The target was a DUF3052 domain-containing protein.

Target sequence: MAEDIYQDMIRRQPVSATADHAEERTNPAARLGFQPEQVVQEIGFDDDVDQELREAIEEVIGSELVDEEYDDVADAVVLWFRDEDGDLTDALVDATTYVEEGGTILLLTPKTGRDGYVEPSDISEAATTAGLSQTKSVSVGKDWSGSRLATPKAAKSKR

Starting minibinder sequence: MSISRLFRRAMRQVRLLKRIAKMIRELIRRARRGEGMSEEEYRRELDFLRQHLPSVQERIERLIEELRRMPGAEEQLREVIELLNQ

Structure prediction before any mutation:
Amino acid sequence: MAEDIYQDMIRRQPVSATADHAEERTNPAARLGFQPEQVVQEIGFDDDVDQELREAIEEVIGSELVDEEYDDVADAVVLWFRDEDGDLTDALVDATTYVEEGGTILLLTPKTGRDGYVEPSDISEAATTAGLSQTKSVSVGKDWSGSRLATPKAAKSKR
Amino acid sequence: MSISRLFRRAMRQVRLLKRIAKMIRELIRRARRGEGMSEEEYRRELDFLRQHLPSVQERIERLIEELRRMPGAEEQLREVIELLNQ
Repeated sequence: MAEDIYQDMIRRQPVSATADHAEERTNPAARLGFQPEQVVQEIGFDDDVDQELREAIEEVIGSELVDEEYDDVADAVVLWFRDEDGDLTDALVDATTYVEEGGTILLLTPKTGRDGYVEPSDISEAATTAGLSQTKSVSVGKDWSGSRLATPKAAKSKR
Repeated sequence: MSISRLFRRAMRQVRLLKRIAKMIRELIRRARRGEGMSEEEYRRELDFLRQHLPSVQERIERLIEELRRMPGAEEQLREVIELLNQ
């Protein structure tokens, strides 16, 4: 009864043929893996967030980011995290409760030299401890770095 | 750290606590009906949520203590405690 037929993440291929000409015009949020009609949970909003990035994500998904009042699971999480916000592993574990199995968490941390900077080794360690897989780091503006973390698919596909 | 920021962090943790409790109740309900999960999957998910809950409770307690120590945060503290008790 293990049916992975509708699991089409292997068939979900990025369109690489248009990348050469569209890179300069592509919405950076689309490069982060956000897609139209997604519900995206925002965690850690404060006055230091990158509003251009927020607007870019909202433009791709076609709706506003949802806050803590949203009472359902999201397709993805955007987590703004500064070193002084507490334990990163705890924050990542918290974030997994907001997102569907197989969804992604975009971890946003201040760049080197800014208050609240988080060491990349701490990000890697916290992600591993929280059971998340890092896919890639991305620069998302002048003030924030992004780390794209994948939650595991349902364990059923492994049994 | 400003009162406003500390207050928002505390409120987020209280809402997360309520969310985890709801998830536990739903997981138990699904298991009683035998719907859509193996015993191993149920045990794993329940264990995760049960271990997560005390961690969030501890963080809420620390945030409440921080608010209690801040002059002028009495109203914010009251709101956090009121939400926690709902």

All structures and binding effects reported here were predicted, not measured.

The first variant, R12F+R44E, replaced binder Arg12, which formed a salt bridge with target Glu68, and binder Arg44, which had no steady partner. With these substitutions, recognition was predicted to deteriorate sharply. No reliable pose emerged, so the cause remained uncertain.

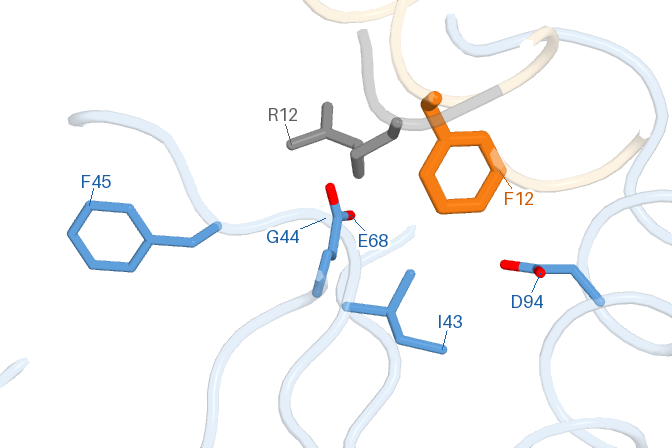
R12F near target Ile43 and Glu68, with the old side chain gray, the new one orange and target residues blue. Each close-up shows one of several predicted models, with close polar atoms joined by dashes; the text follows the consensus of the predictions, so the two can differ.

K22R+E41L altered binder Lys22, paired with target Asp71, and the unengaged binder Glu41. In the model, this set roughly matched the parent sequence, the best design so far, which was retained. Binder Arg22 kept the salt bridge and Leu41 met target Ser157, but bridges to target Glu68 and Glu69 disappeared, perhaps offsetting any gain.

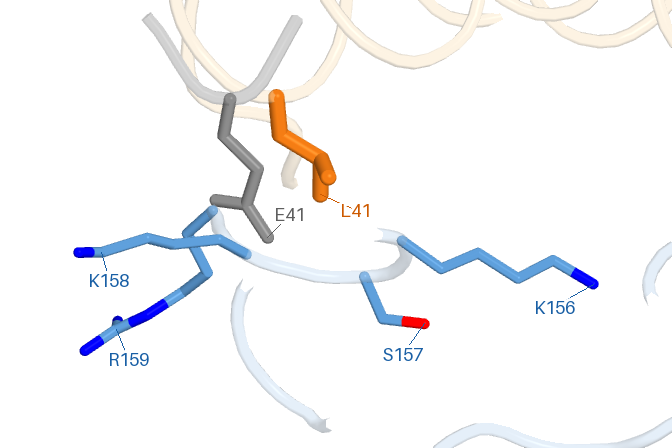
E41L near target Ser157 and Arg159.

R5N+R8Y removed two first-helix arginines: both bridged to target Asp46, and binder Arg5 also to target Glu84. According to the prediction, the variant bound worse than the parent sequence. The new Asn5 only grazed target Glu84 and Tyr8 found no partner, suggesting that charge pairs had been lost without compensation.

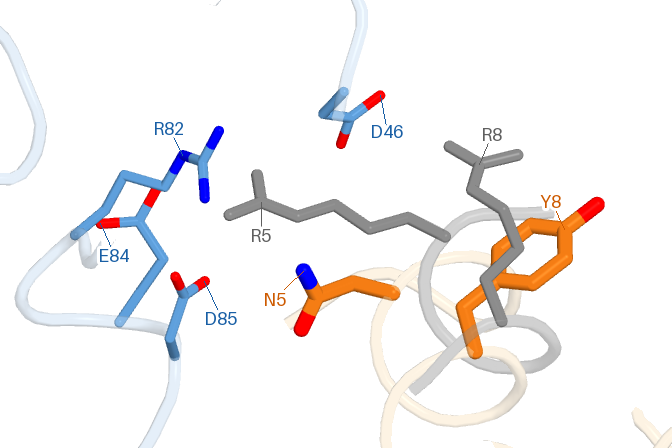
R5N+R8Y near target Asp46 and Glu84.

R5Y+R12M+K22R+E41Y changed binder Arg5 (bridged to target Asp46 and Glu84, but near the like-charged Arg82), Arg12 (bridged to target Glu68), Lys22 (bridged to target Asp71) and the free Glu41. Afterwards, the binder was expected to bind tighter, and it became the parent sequence. In a shifted pose, its Tyr5 lay against target Gly44 and Asp46 and hydrogen-bonded to Asp85, while its Met12 settled against target Ile43, Glu68 and Tyr98. Binder Arg22 kept its bridge, and Tyr41 brushed target Glu101. Trading exposed charge pairs for closer packing may have helped, although no substitution was isolated.

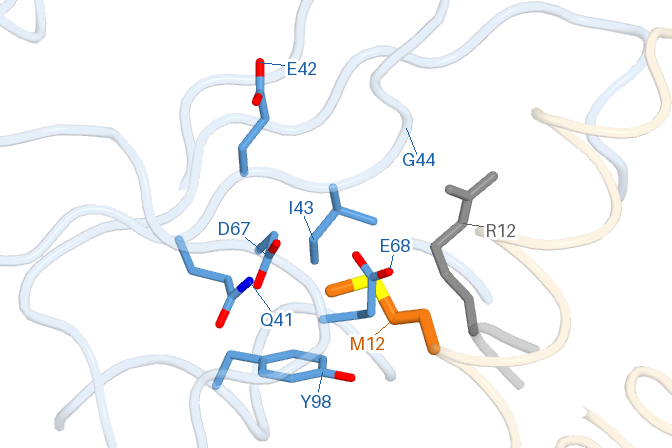
R12M near target Ile43, Glu68 and Tyr98.

Y5R+Y41E reverted both new tyrosines, one resting on target Gly44 and Asp46, the other beside target Glu101. The variant was predicted to show weaker binding than the parent sequence. Binder Arg5 bridged to target Asp46, Glu84 and Asp85 but again approached Arg82, and binder Met12 left target Tyr98. Repulsion and lost packing plausibly outweighed the added bridges.

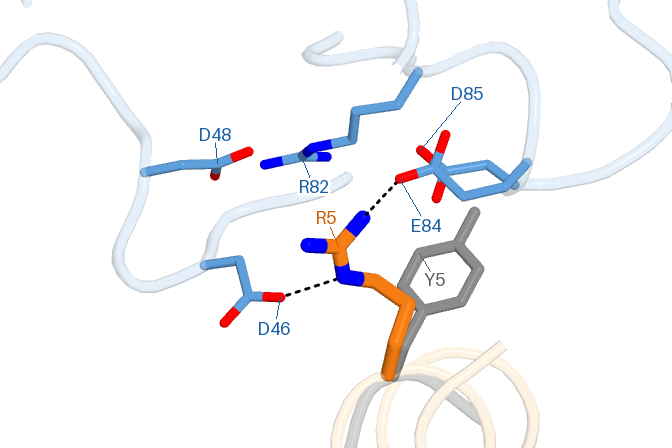
Y5R near target Asp46 and Arg82, with the old binder overlaid on the new pose.

M1R+S2N+R19W+F48D changed binder Met1 (against target Glu84), Ser2 (grazing target Asp46), Arg19 (bonded to the target Asp72 backbone and lying on Thr97 and Tyr98) and Phe48 (against target Val93). The computed outcome was a steep decline, without a dependable pose. Losing the arginine and placing a carboxylate by a nonpolar valine were both possible causes.

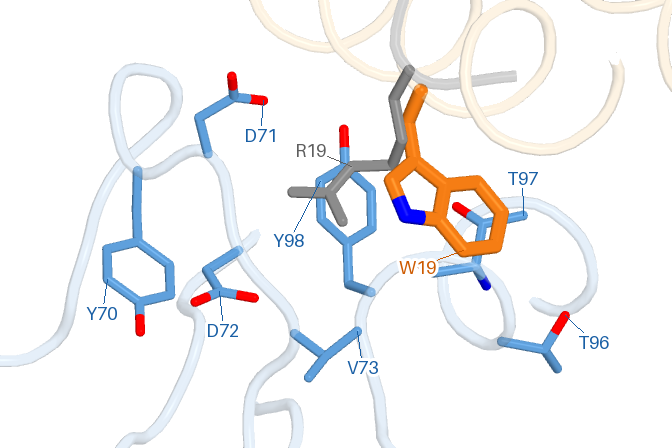
R19W near target Asp72, Thr97 and Tyr98, overlaid on the parent pose.

M1K+M12N+R19V+H52S again replaced binder Met1 and Arg19, along with Met12, on target Ile43, Glu68 and Tyr98, and His52, which touched target Val93 and hydrogen-bonded to Asp94. Once these were made, modelled recognition deteriorated greatly. The binder could not be placed with confidence; the shorter side chains at positions 12, 19 and 52 may have failed to reach their partners.

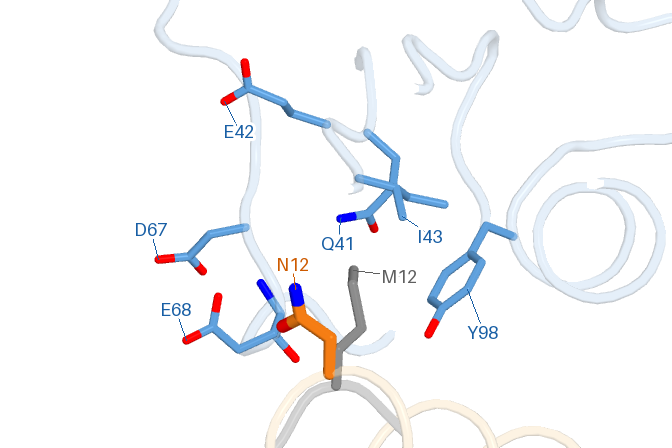
M12N near target Ile43 and Tyr98, overlaid on the parent pose.

I3E+M12F exchanged binder Ile3, which had no lasting target contact, and Met12, on target Ile43, Glu68 and Tyr98. This pair far outperformed the parent sequence in the prediction and was carried forward. Binder Phe12 kept the same partners and Glu3 stayed free. Elsewhere, binder Arg15 and Arg19 gained bridges to target Glu69 and Asp71, respectively, and binder Ser55 hydrogen-bonded to target Asp90. A rigid ring probably suited this partly hydrophobic patch better than flexible methionine, though Glu3 may have contributed. Phe12 had also appeared in R12F+R44E, so its value apparently depended on the accompanying residues.

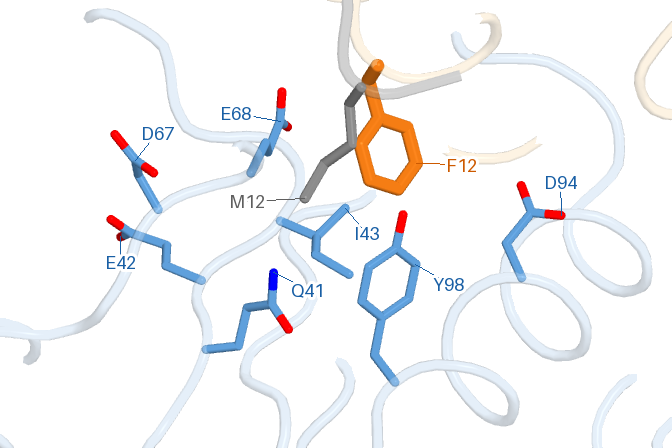
M12F near target Ile43, Glu68 and Tyr98.

Y5R+E45K+R59H+E66M altered binder Tyr5 (now hydrogen-bonded to target Arg82 and Asp85), Glu45 (bridged to target Arg159 but near Glu101), Arg59 (on target Asp90 and bridged to Asp94) and the unengaged Glu66. By the prediction, it bound far worse than the parent sequence. No trustworthy pose resulted; lost polar pairings may have exceeded any relief of repulsion at target Glu101.

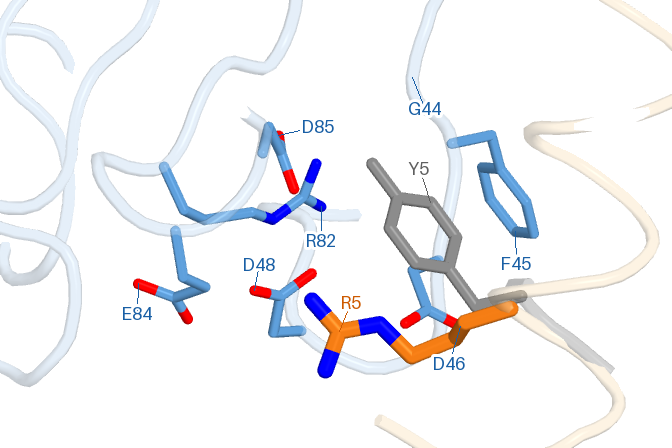
Y5R near target Arg82 and Asp85, overlaid on the parent pose.

R8N+L16I+L49I+R59T replaced binder Arg8 and Arg59, bridged respectively to target Asp46 and Asp94, binder Leu16, on target Asp94 and Tyr98, and binder Leu49, which skimmed target Thr97. After these substitutions, the binder was expected to bind much more loosely. Its placement was unresolved, but removing two cations facing an acidic surface was a plausible cause.

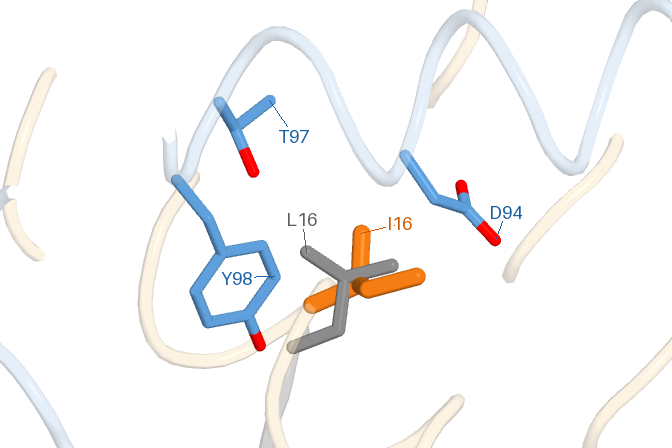
L16I near target Asp94 and Tyr98, overlaid on the parent pose.

M1I+R8S+F12Y+R44K changed binder Met1 (grazing target Glu84), Arg8 (bridged to target Asp46), Phe12 (on the target Ile43 patch) and Arg44 (now bonded to the target Ala154 backbone and touching Arg159). The variant was expected to show far weaker binding than the parent sequence. Binder Tyr12 kept the ring's partners, but Ser8 merely brushed target Glu68, and binder Ile1 and Lys44 made no stable contact. The missing arginines may thus have mattered as much as the added hydroxyl.

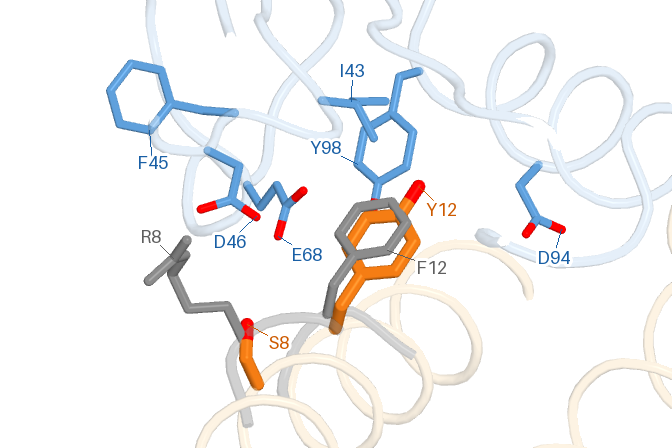
F12Y+R8S near target Ile43, Asp46 and Tyr98.

R19K+Y41E replaced binder Arg19, which engaged target Asp71 and the backbones of Asp72 and Thr97, and binder Tyr41, which hydrogen-bonded to target Glu101 and touched Ala154. The predicted result was a decline. Binder Lys19 kept the salt bridge but not the backbone bonds, and Glu41 disengaged. Lysine seemingly could not reproduce the branched hydrogen bonding of arginine, although either substitution could have been responsible.

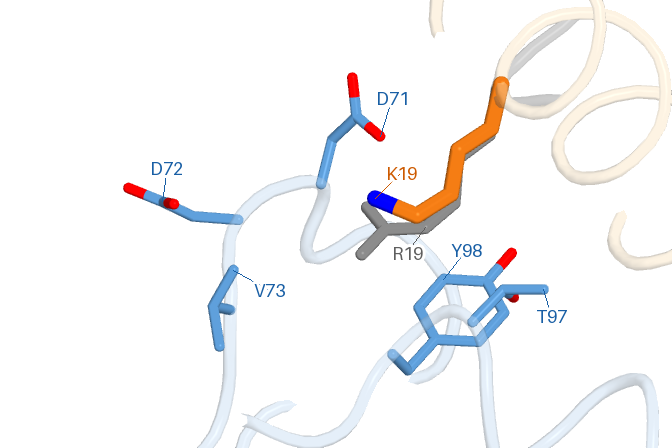
R19K near target Asp71, Asp72 and Thr97.

Y5R+R44E exchanged binder Tyr5, lying on target Gly44, Asp46 and Asp85, and binder Arg44, held by target Ala154 and Arg159. With both made, recognition was predicted to deteriorate markedly. The pose moved: binder Arg5 bridged to target Asp46, Asp48 and Glu84 but sat near Arg82, and binder Glu44 had no partner. Disruption on both helices probably contributed.

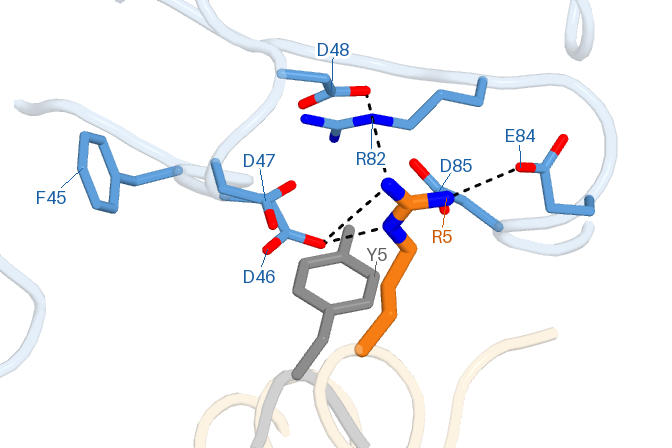
Y5R near target Asp46, Asp48 and Arg82.

Y5R+E58R replaced the same tyrosine together with binder Glu58, which had no steady target contact. This set fell far short of the parent sequence in the model. Binder Arg5 paired with target Asp46 and Glu84, binder Arg58 remained free, and binder Arg19 lost its bridge to target Asp71. Losing the tyrosine was the likelier cause, though an indirect effect of Arg58 was not excluded.

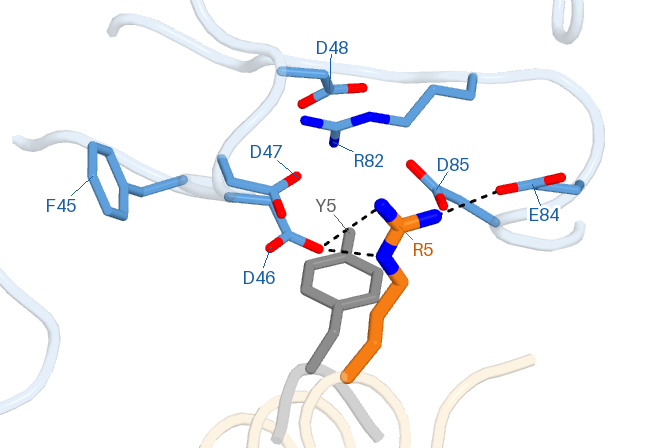
Y5R near target Asp46 and Glu84.

Y5F+R9M+R19M+F48Y altered binder Tyr5 (bonded to target Arg82 and Asp85), the unengaged Arg9, Arg19 (on target Asp71, Asp72, Thr97 and Tyr98) and Phe48 (on target Val93 and Arg159). According to the prediction, it bound much worse than the parent sequence. No credible pose was obtained, but neither Phe5 nor Met19 could supply the binder's former side-chain hydrogen bonds, which may explain the loss.

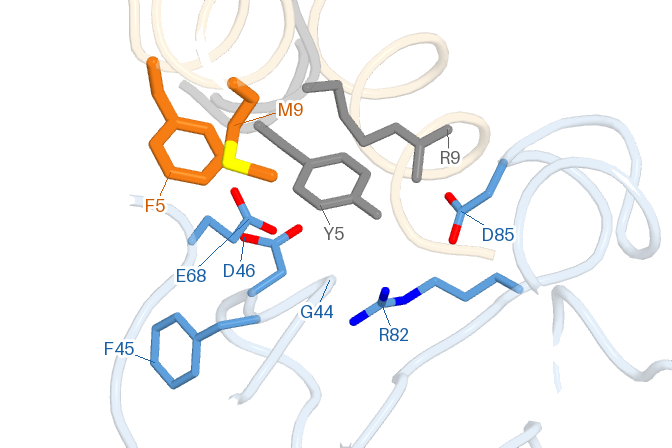
Y5F+R9M near target Asp46, Arg82 and Asp85, overlaid on the parent pose.

The best design overall carried I3E+R5Y+R12F+K22R+E41Y and was predicted to bind far better than the starting minibinder.

Final sequence: MSESYLFRRAMFQVRLLKRIARMIRELIRRARRGEGMSEEYYRRELDFLRQHLPSVQERIERLIEELRRMPGAEEQLREVIELLNQ

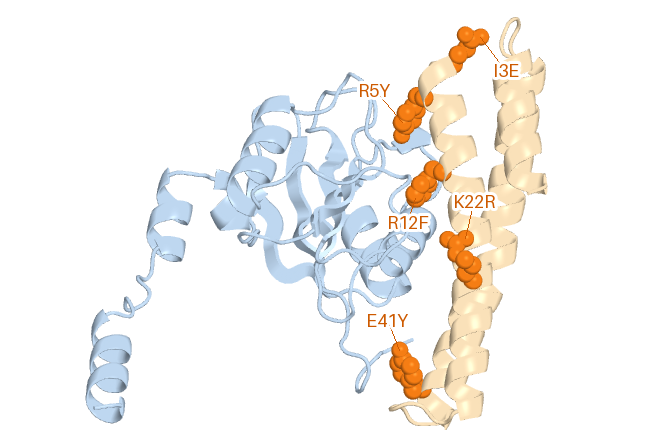
The final complex, with the target pale blue, the binder pale orange and substituted side chains as orange spheres.

The predictions favored aromatic packing flanked by arginines against this largely acidic site. On the binder's first helix, this meant tyrosine at position 5, combining packing with hydrogen bonds, and phenylalanine at 12 against target Ile43 and Tyr98, with binder Leu16 alongside. Arginines at 8, 15, 19 and 22 met target carboxylates, and the one at 19 also bonded to backbone. On the second helix, the favored design used Phe48 for nonpolar packing and Tyr41, Arg44, His52, Ser55 and Arg59 for polar contacts, although none was tested alone. The predictions disfavored variants that returned arginine to position 5 near target Arg82, removed the arginines at 8, 19 or 59, or placed acidic residues at 41, 44 or 48.